The starting design is a nanobody set against an archaeal Rad60/SUMO-like domain-containing protein. Its CDR2 runs alongside a target strand and reaches onto the neighbouring helix, which CDR3 also meets.

Target sequence: MMIQVEDSRTGKLIKLDVKEHHKIERIVDIILKHMGLLQENRSYTLVLDGKELNPQLTIEDCIHKMGLKENDKLTLWARVVGGAW

Starting nanobody: DVQLVESGGGLVQPGGSLRLSCAASGRTSILATMGWFRQAPGKEREFIGAIFLIDGIKYYALSEKGRFTISRDNSKNTLYLQMNSLRPEDTAVYYCAAFLRDDFREESVDYWGQGTLVTVSS

Predicted structure:
């Protein structure tokens, strides 16, 4: 299943071919390695149609529960760690 | 301890298709990632795509616009690059690359093939 991911910081698009059993956290990890961000002290997430995808969801979960479909565009978004304290 | 040999290059007309093969031999069980790069005359080597061997996720450079597909035959330790709708600007030497780590950046390549030439000419 082909998906596209846009980095919200740069607008750069990448393509991944993923399988239904793959977790969102693995996909995020791959994207961060490509961008050299893996060792930054920031949390990243994928967003589909304004909805954050739980890292523990599989692609299958996202298809059935979040409406993910072939060639959909996801956005990589950096979360502010710690929020309001 | 790992050797990569590309094959399948040649002369092809614009709009044609070509399938490249990369046969891996030696201690192939230590490999984590395999991928394809290319270098056109007078240009820097550019990434095409890669496959992570543990889980089969594929990553592609956007510039290919879906014309290229990576696949692997685990039983033969062979990586493939299917190239469709070829254009003269696809003329380059195509390189197979292998990684000991879960990585696909050019600076992290552990093993290179010698390359196979693809010429797209009318």
């Amino acid at each position: 299943m082909m998906i596209q991911v846009e980095d919200s910081r740069t607008g750069k698009l990448i393509k991944l071919d993923v399988k239904e059993h793959h977790k969102i956290e693995r996909i995020v990890d791959i994207i961060l390695k490509h961008m050299g961000l893996l060792q930054e002290n920031r949390s990243y997430t994928l967003v589909l149609d304004g909805k954050e995808l739980n890292p523990q969801l599989t692609i299958e979960d996202c298809i059935h529960k979040m409406g993910l479909k072939e060639n959909d565009k996801l956005t990589l978004w950096a979360r502010v760690v710690g929020g309001a304290w | 301890d790992v050797q990569l040999v590309e094959s399948g290059g040649g002369l092809v007309q614009p709009g044609g298709s070509l399938r490249l093969s990369c046969a891996a031999s030696g201690r192939t069980s230590i490999l984590a990632t395999m991928g394809w790069f290319r270098q056109a005359p007078g240009k820097e080597r550019e990434f095409i795509g890669a496959i992570f061997l543990i889980d089969g996720i594929k990553y592609y450079a956007l510039s290919e616009k879906g014309r290229f597909t990576i696949s692997r035959d685990n039983s033969k330790n062979t990586l493939y690059l299917q190239m469709n709708s070829l254009r003269p600007e696809d003329t380059a030497v195509y390189y197979c690359a292998a990684f000991l780590r879960d990585d696909f950046r050019e600076e992290s390549v552990d093993y290179w093939g010698q390359g196979t030439l693809v010429t797209v000419s009318s």

Residues are numbered sequentially along each chain, not by an antibody scheme. Nanobody K58 and Y60 pair backbone to backbone with target D17 and K15, while nanobody F52, I57, Y59 and F104 gather around I30 and H34 of the target helix. Nanobody D55 and D102 both form salt bridges with target R26, and D102 also reaches target K33.

Every structure and outcome here comes from computed predictions of the interface, not from measurement. Each step makes one mutation in the nanobody and compares it with the baseline, the best design so far.

## Step 1: D102->W

In CDR3, D102 pairs with target R26 and K33 and makes a backbone hydrogen bond to the latter. The mutation exchanges this small acid for a large aromatic ring system.

Computed binding goes down, and the starting design remains the baseline. The variant cannot be placed on the target reliably, so its contacts are unknown. Tryptophan has no charge to offer the two basic residues, which is the likely cost.

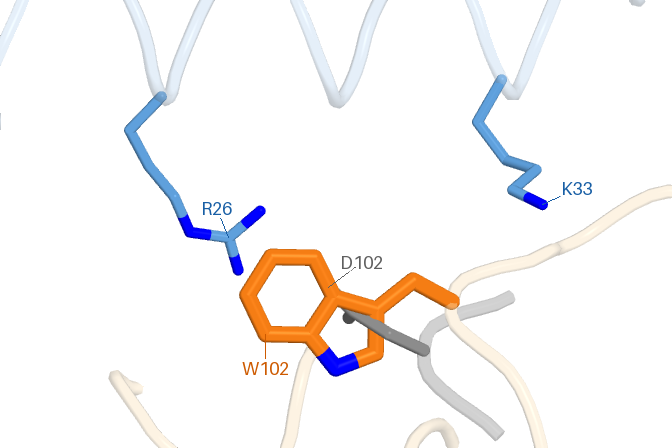
D102->W beside target R26 and K33, with the old side chain in gray, the new one in orange and target residues in blue. These views use one predicted model apiece and draw its polar contacts as dashes; the text follows the consensus of the predictions, so the two can differ.

## Step 2: D102->E

The same aspartate, bridging target R26 and K33, now becomes glutamate, which keeps the charge and adds a methylene group.

This time computed binding goes up, and E102 enters the baseline. Both salt bridges persist, although the acid now lies near the like charge of target D29. Elsewhere, nanobody E64 gains a backbone hydrogen bond to target K15, while nanobody L62 loses touch with that lysine. The longer, more flexible side chain may meet its basic partners with better geometry.

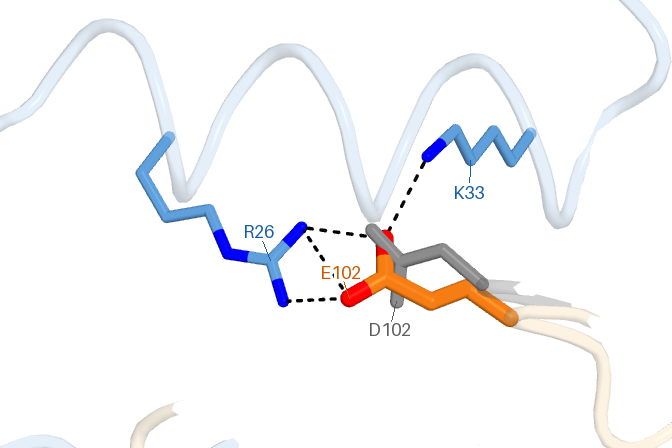
D102->E with target R26 and K33.

## Step 3: D55->N

D55 in CDR2 rests against target H22, makes a backbone hydrogen bond to it, and forms a salt bridge with target R26. Asparagine has nearly the same shape but is neutral.

Computed binding falls sharply, so D55 stays. The prediction settles on no dependable arrangement of the two proteins. Since the size hardly changes, the missing charge opposite R26 is the most plausible cause.

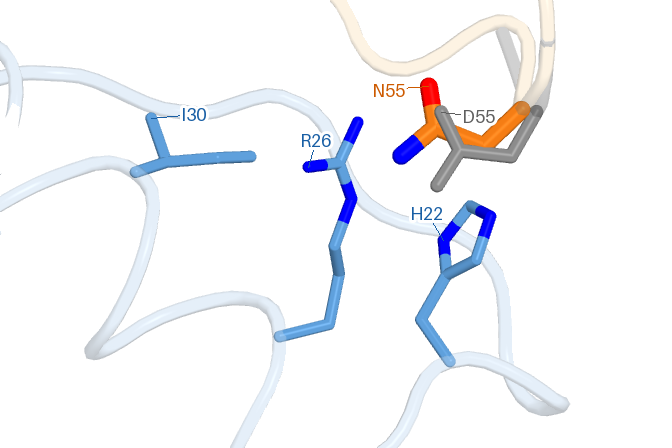
D55->N, laid onto the earlier design's pose, with target H22, R26 and I30.

## Step 4: Y59->F

Y59 of CDR2 spans strand and helix, touching target I14, L16 and H34 and hydrogen bonding to that histidine. Phenylalanine keeps the ring and omits the hydroxyl.

The result is a large drop in computed binding, and the baseline keeps Y59. There is no trustworthy model of the complex to inspect, but a mutation this narrow points to the hydroxyl. Its bond to H34 probably helps fix the ring between strand and helix.

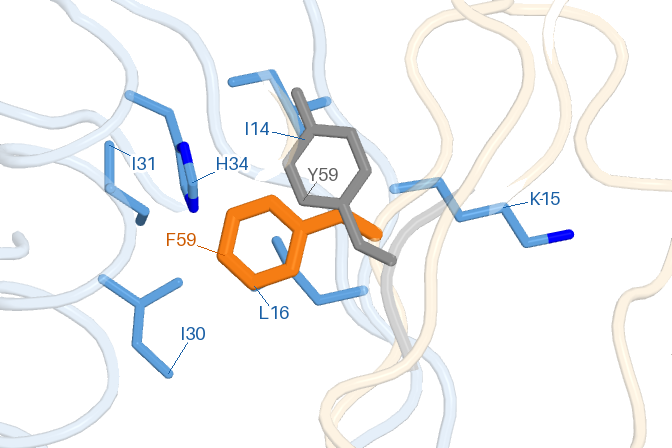
Y59->F among target I14, K15, L16, I30, I31 and H34.

## Step 5: I57->S

I57, also in CDR2, nestles against target H22, R26 and I30. Serine puts a short polar side chain in its place.

Computed binding goes down steeply, and the mutation is set aside. The nanobody's position becomes uncertain. Serine is probably too small and polar to cover the surface formed by the histidine ring, the arginine's hydrocarbon stem and I30.

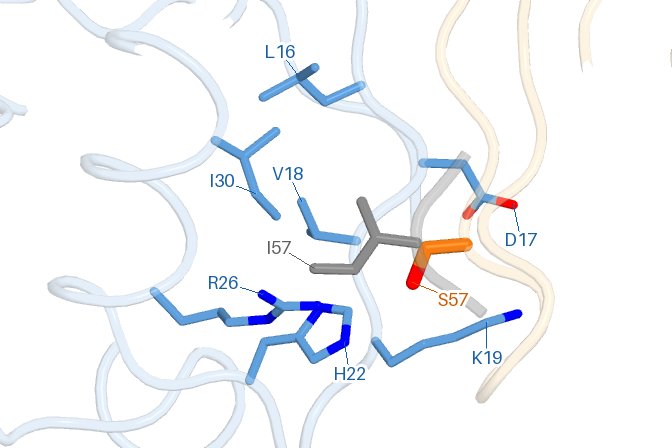
I57->S with nearby target residues, including H22, R26 and I30.

## Step 6: I57->V

Valine is next to take the place of I57 against target H22, R26 and I30. Like isoleucine it is hydrophobic and beta-branched, but it is one carbon smaller.

Here too computed binding drops far below the baseline, which keeps I57. No reliable bound arrangement emerges. Hydrophobic character alone appears insufficient, and the site may need the full reach of isoleucine.

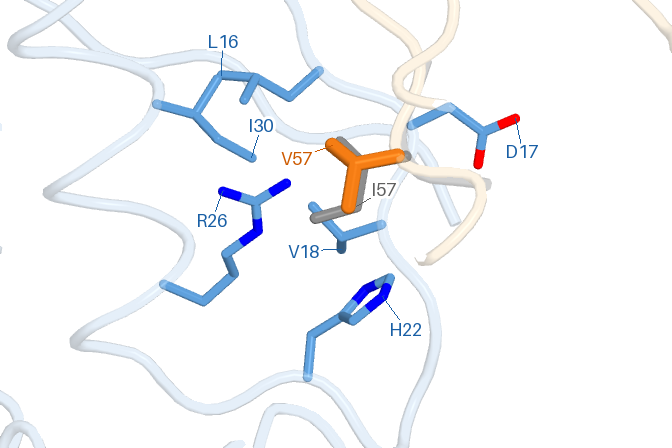
I57->V with target L16, D17, V18, H22, R26 and I30.

## Step 7: D55->S

D55, the CDR2 partner of target H22 and R26, becomes serine, a smaller residue that can still form hydrogen bonds.

A steep fall in computed binding leaves the baseline as it is. The model is too uncertain to yield contacts. Serine and asparagine are both polar and uncharged, so together they suggest that hydrogen bonding cannot substitute for the salt bridge to R26.

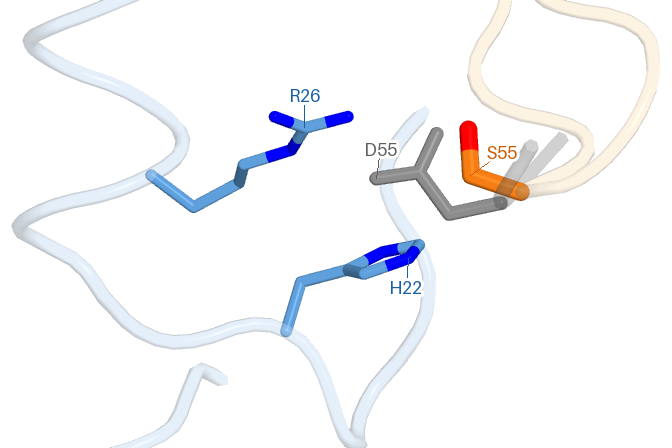
D55->S beside target H22 and R26.

## Step 8: I57->D

This mutation puts an acid where I57 lies against target H22, I30 and the positively charged R26.

Computed binding goes down by a wide margin, and I57 is retained. With no dependable placement, there is no evidence of a new salt bridge. Aspartate likely gives up the nonpolar fit while crowding more negative charge near nanobody D55, which already pairs with R26.

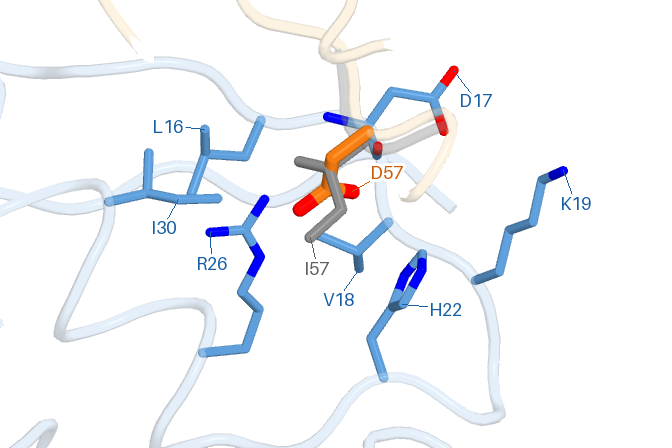
I57->D, laid onto the earlier design's pose, with target residues including H22, R26 and I30.

## Step 9: R101->T

R101 sits in CDR3 next to E102 and has no consistent contact with the target. Threonine replaces its long, positive side chain with a short, neutral one.

Computed binding rises, and T101 is carried forward with E102. The threonine makes no lasting contact either, but the interface shifts. Nanobody F47, in the framework, now meets target H34, and nanobody Y59 extends to target I30 and I31, while the bond from nanobody E64 to target K15 disappears. The effect seems indirect, perhaps a change in CDR3 that seats the nanobody more snugly on the helix.

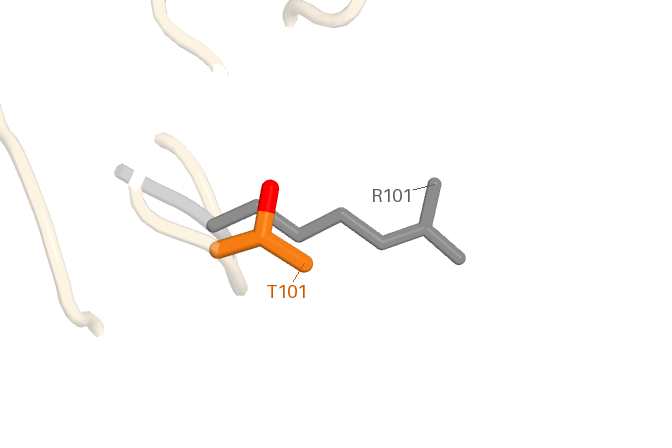
R101->T, with no target residue close enough to be drawn.

## Step 10: K58->T

K58 in CDR2 pairs its backbone with that of target D17, lies against that residue and forms a salt bridge with it. The replacement, threonine, is common in strands.

The mutation lowers computed binding and is not kept. T58 preserves the backbone pairing but loses the packing and the salt bridge. The lysine side chain therefore seems to add something that strand pairing alone does not supply.

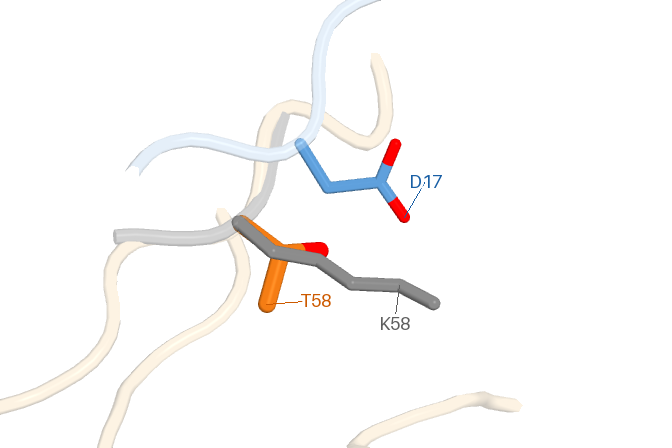
K58->T beside target D17.

## Step 11: F104->W

F104 of CDR3 leans on target I30 and H34. Tryptophan offers a broader ring system and a hydrogen bond donor.

Computed binding goes down sharply, so F104 remains. W104 touches the same residues and adds a hydrogen bond to H34, and nanobody E64 regains its bond to target K15. However, nanobody F47 leaves target H34, and nanobody Y59 leaves target I30 and I31. The larger ring probably disturbs its neighbours' fit by more than the new bonds repay.

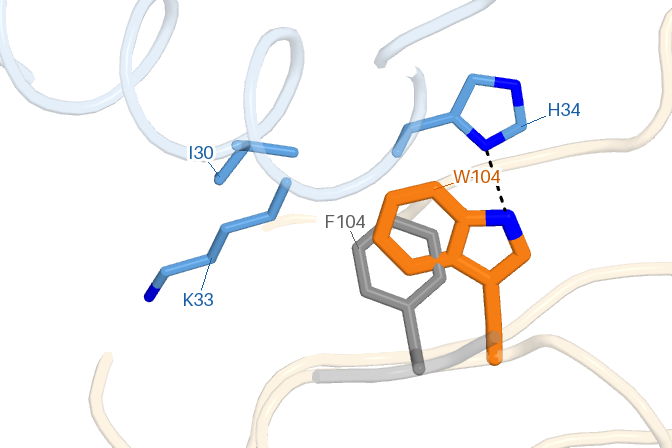
F104->W with target I30, K33 and H34.

## Step 12: T33->V

Nanobody T33 lies in CDR1 and makes no persistent contact with the target. Valine has almost the same shape, with a methyl in place of the hydroxyl.

Computed binding goes up strongly, and V33 joins T101 and E102 in the baseline. The valine has no regular target partner and the other contacts are unchanged, so they do not explain the gain. One possibility is that a nonpolar side chain here better supports the binding loops from within.

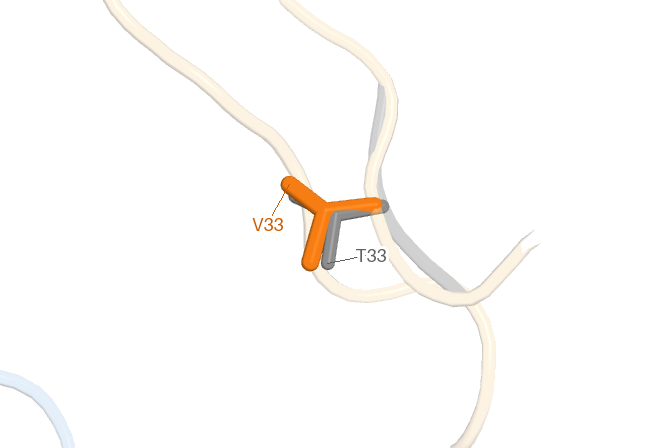
T33->V, with no target residue near enough to show.

## Step 13: F52->V

F52 in CDR2 rests its ring on target I30. Valine keeps the position hydrophobic with much less bulk.

There is a large fall in computed binding, and the baseline is unchanged. V52 only grazes target R26 and I30. Nanobody I57 also loses contact with R26, and nanobody Y59 with target I30 and I31. Valine appears too short to meet the helix properly, loosening the surrounding cluster.

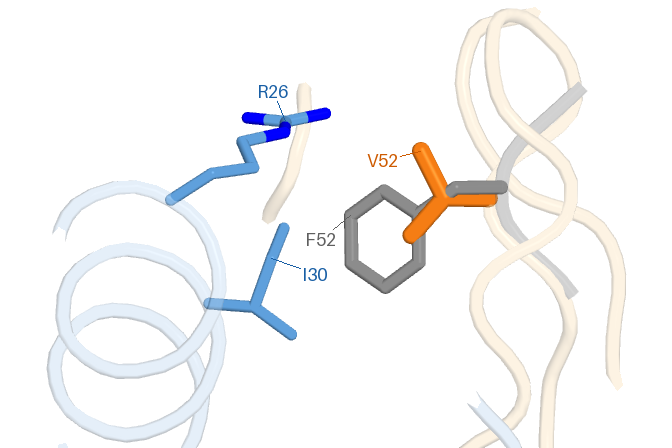
F52->V with target R26 and I30.

## Step 14: F52->I

Isoleucine, one carbon larger than valine, now replaces the F52 ring on target I30.

Computed binding holds about level, and the baseline keeps F52. I52 maintains the contact with I30, although nanobody I57 draws away from target R26 and I30, and nanobody Y59 from I30. An aromatic ring thus seems dispensable, provided a nonpolar side chain reaches the helix.

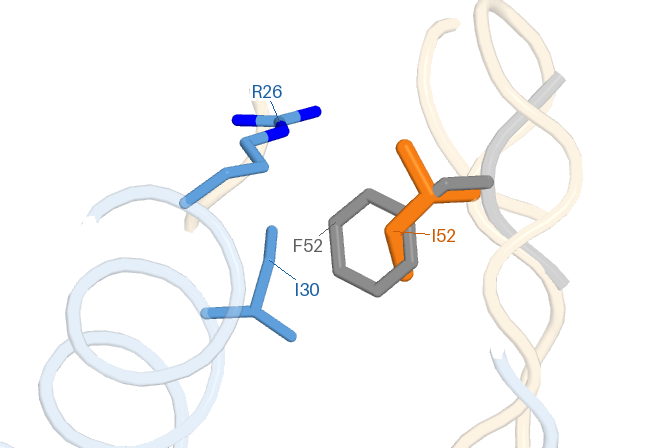
F52->I with target R26 and I30.

## Step 15: E102->D

E102 forms salt bridges with target R26 and K33, lies along K33 and sits near target D29. This mutation restores the original aspartate, now alongside V33 and T101 in the nanobody.

With the shorter acid, computed binding goes down, so E102 stays. D102 keeps the salt bridges and the packing and even avoids D29, so the contacts do not account for the loss. The result agrees with step 2, again suggesting that glutamate's reach gives better geometry.

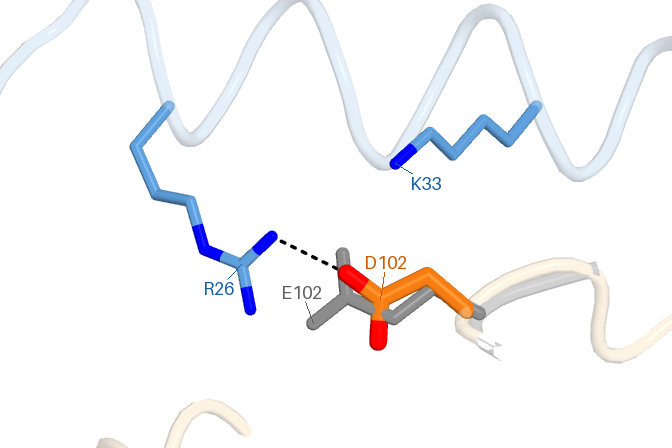
E102->D with target R26 and K33.

## Step 16: F52->Y

F52, lying against target I30, gains a hydroxyl at the tip of its ring.

Computed binding drops steeply, and F52 is retained. Y52 still touches I30, but nanobody I57, Y59 and Y60 lose their packing against target R26, I31 and K15, respectively. The added length and polarity may be hard to accommodate without shifting CDR2 and the framework beside it.

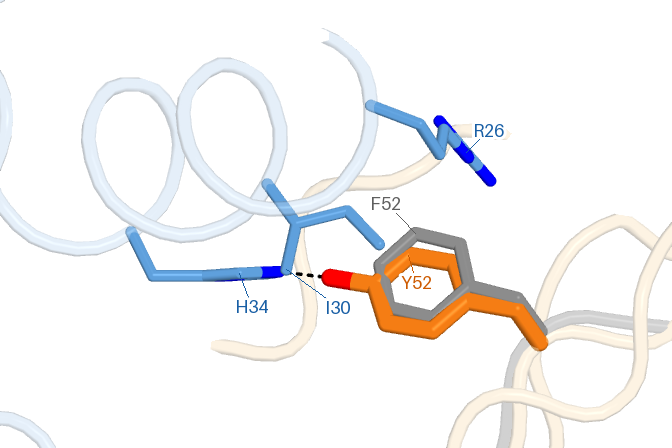
F52->Y with target R26, I30 and H34.

## What the predictions favor

The best design carries T33->V, R101->T and D102->E. Its computed binding is far above that of the start, and its interface is predicted with confidence.

Final nanobody: DVQLVESGGGLVQPGGSLRLSCAASGRTSILAVMGWFRQAPGKEREFIGAIFLIDGIKYYALSEKGRFTISRDNSKNTLYLQMNSLRPEDTAVYYCAAFLTEDFREESVDYWGQGTLVTVSS

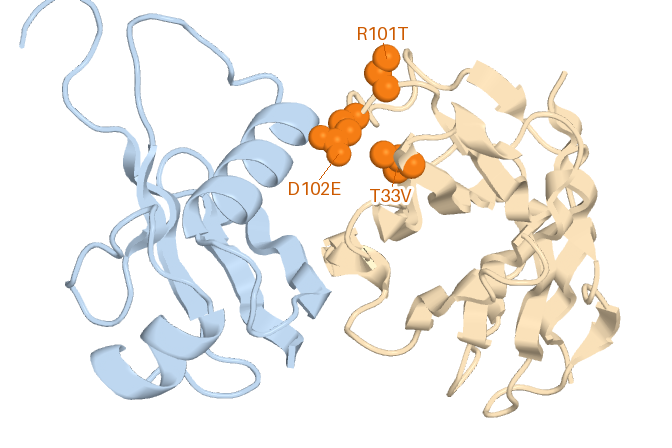
The whole final complex, with the target in pale blue, the nanobody in pale orange and the side chains that differ from the start as orange spheres.

Along the target strand, the predictions favor backbone pairing through nanobody K58 and Y60, with the lysine's charge facing target D17. Opposite target R26 and K33 they favor acids: aspartate at nanobody position 55 for R26, and glutamate at 102 for both.

Around target I30 and H34, they favor closely fitted nanobody side chains: isoleucine at 57, tyrosine with its hydroxyl at 59, phenylalanine at 104, and phenylalanine or isoleucine at 52. Away from direct contact, valine at 33 and threonine at 101 are preferred to the starting residues.

The nanobody mutations to avoid, by these predictions, are those that remove the charge at 55, 58 or 102, shorten I57 or make it polar, strip the hydroxyl from Y59, enlarge F104, or put valine or tyrosine at 52. As modelled, this target wants matching charges around a snug, largely nonpolar patch where a single methyl or hydroxyl can matter.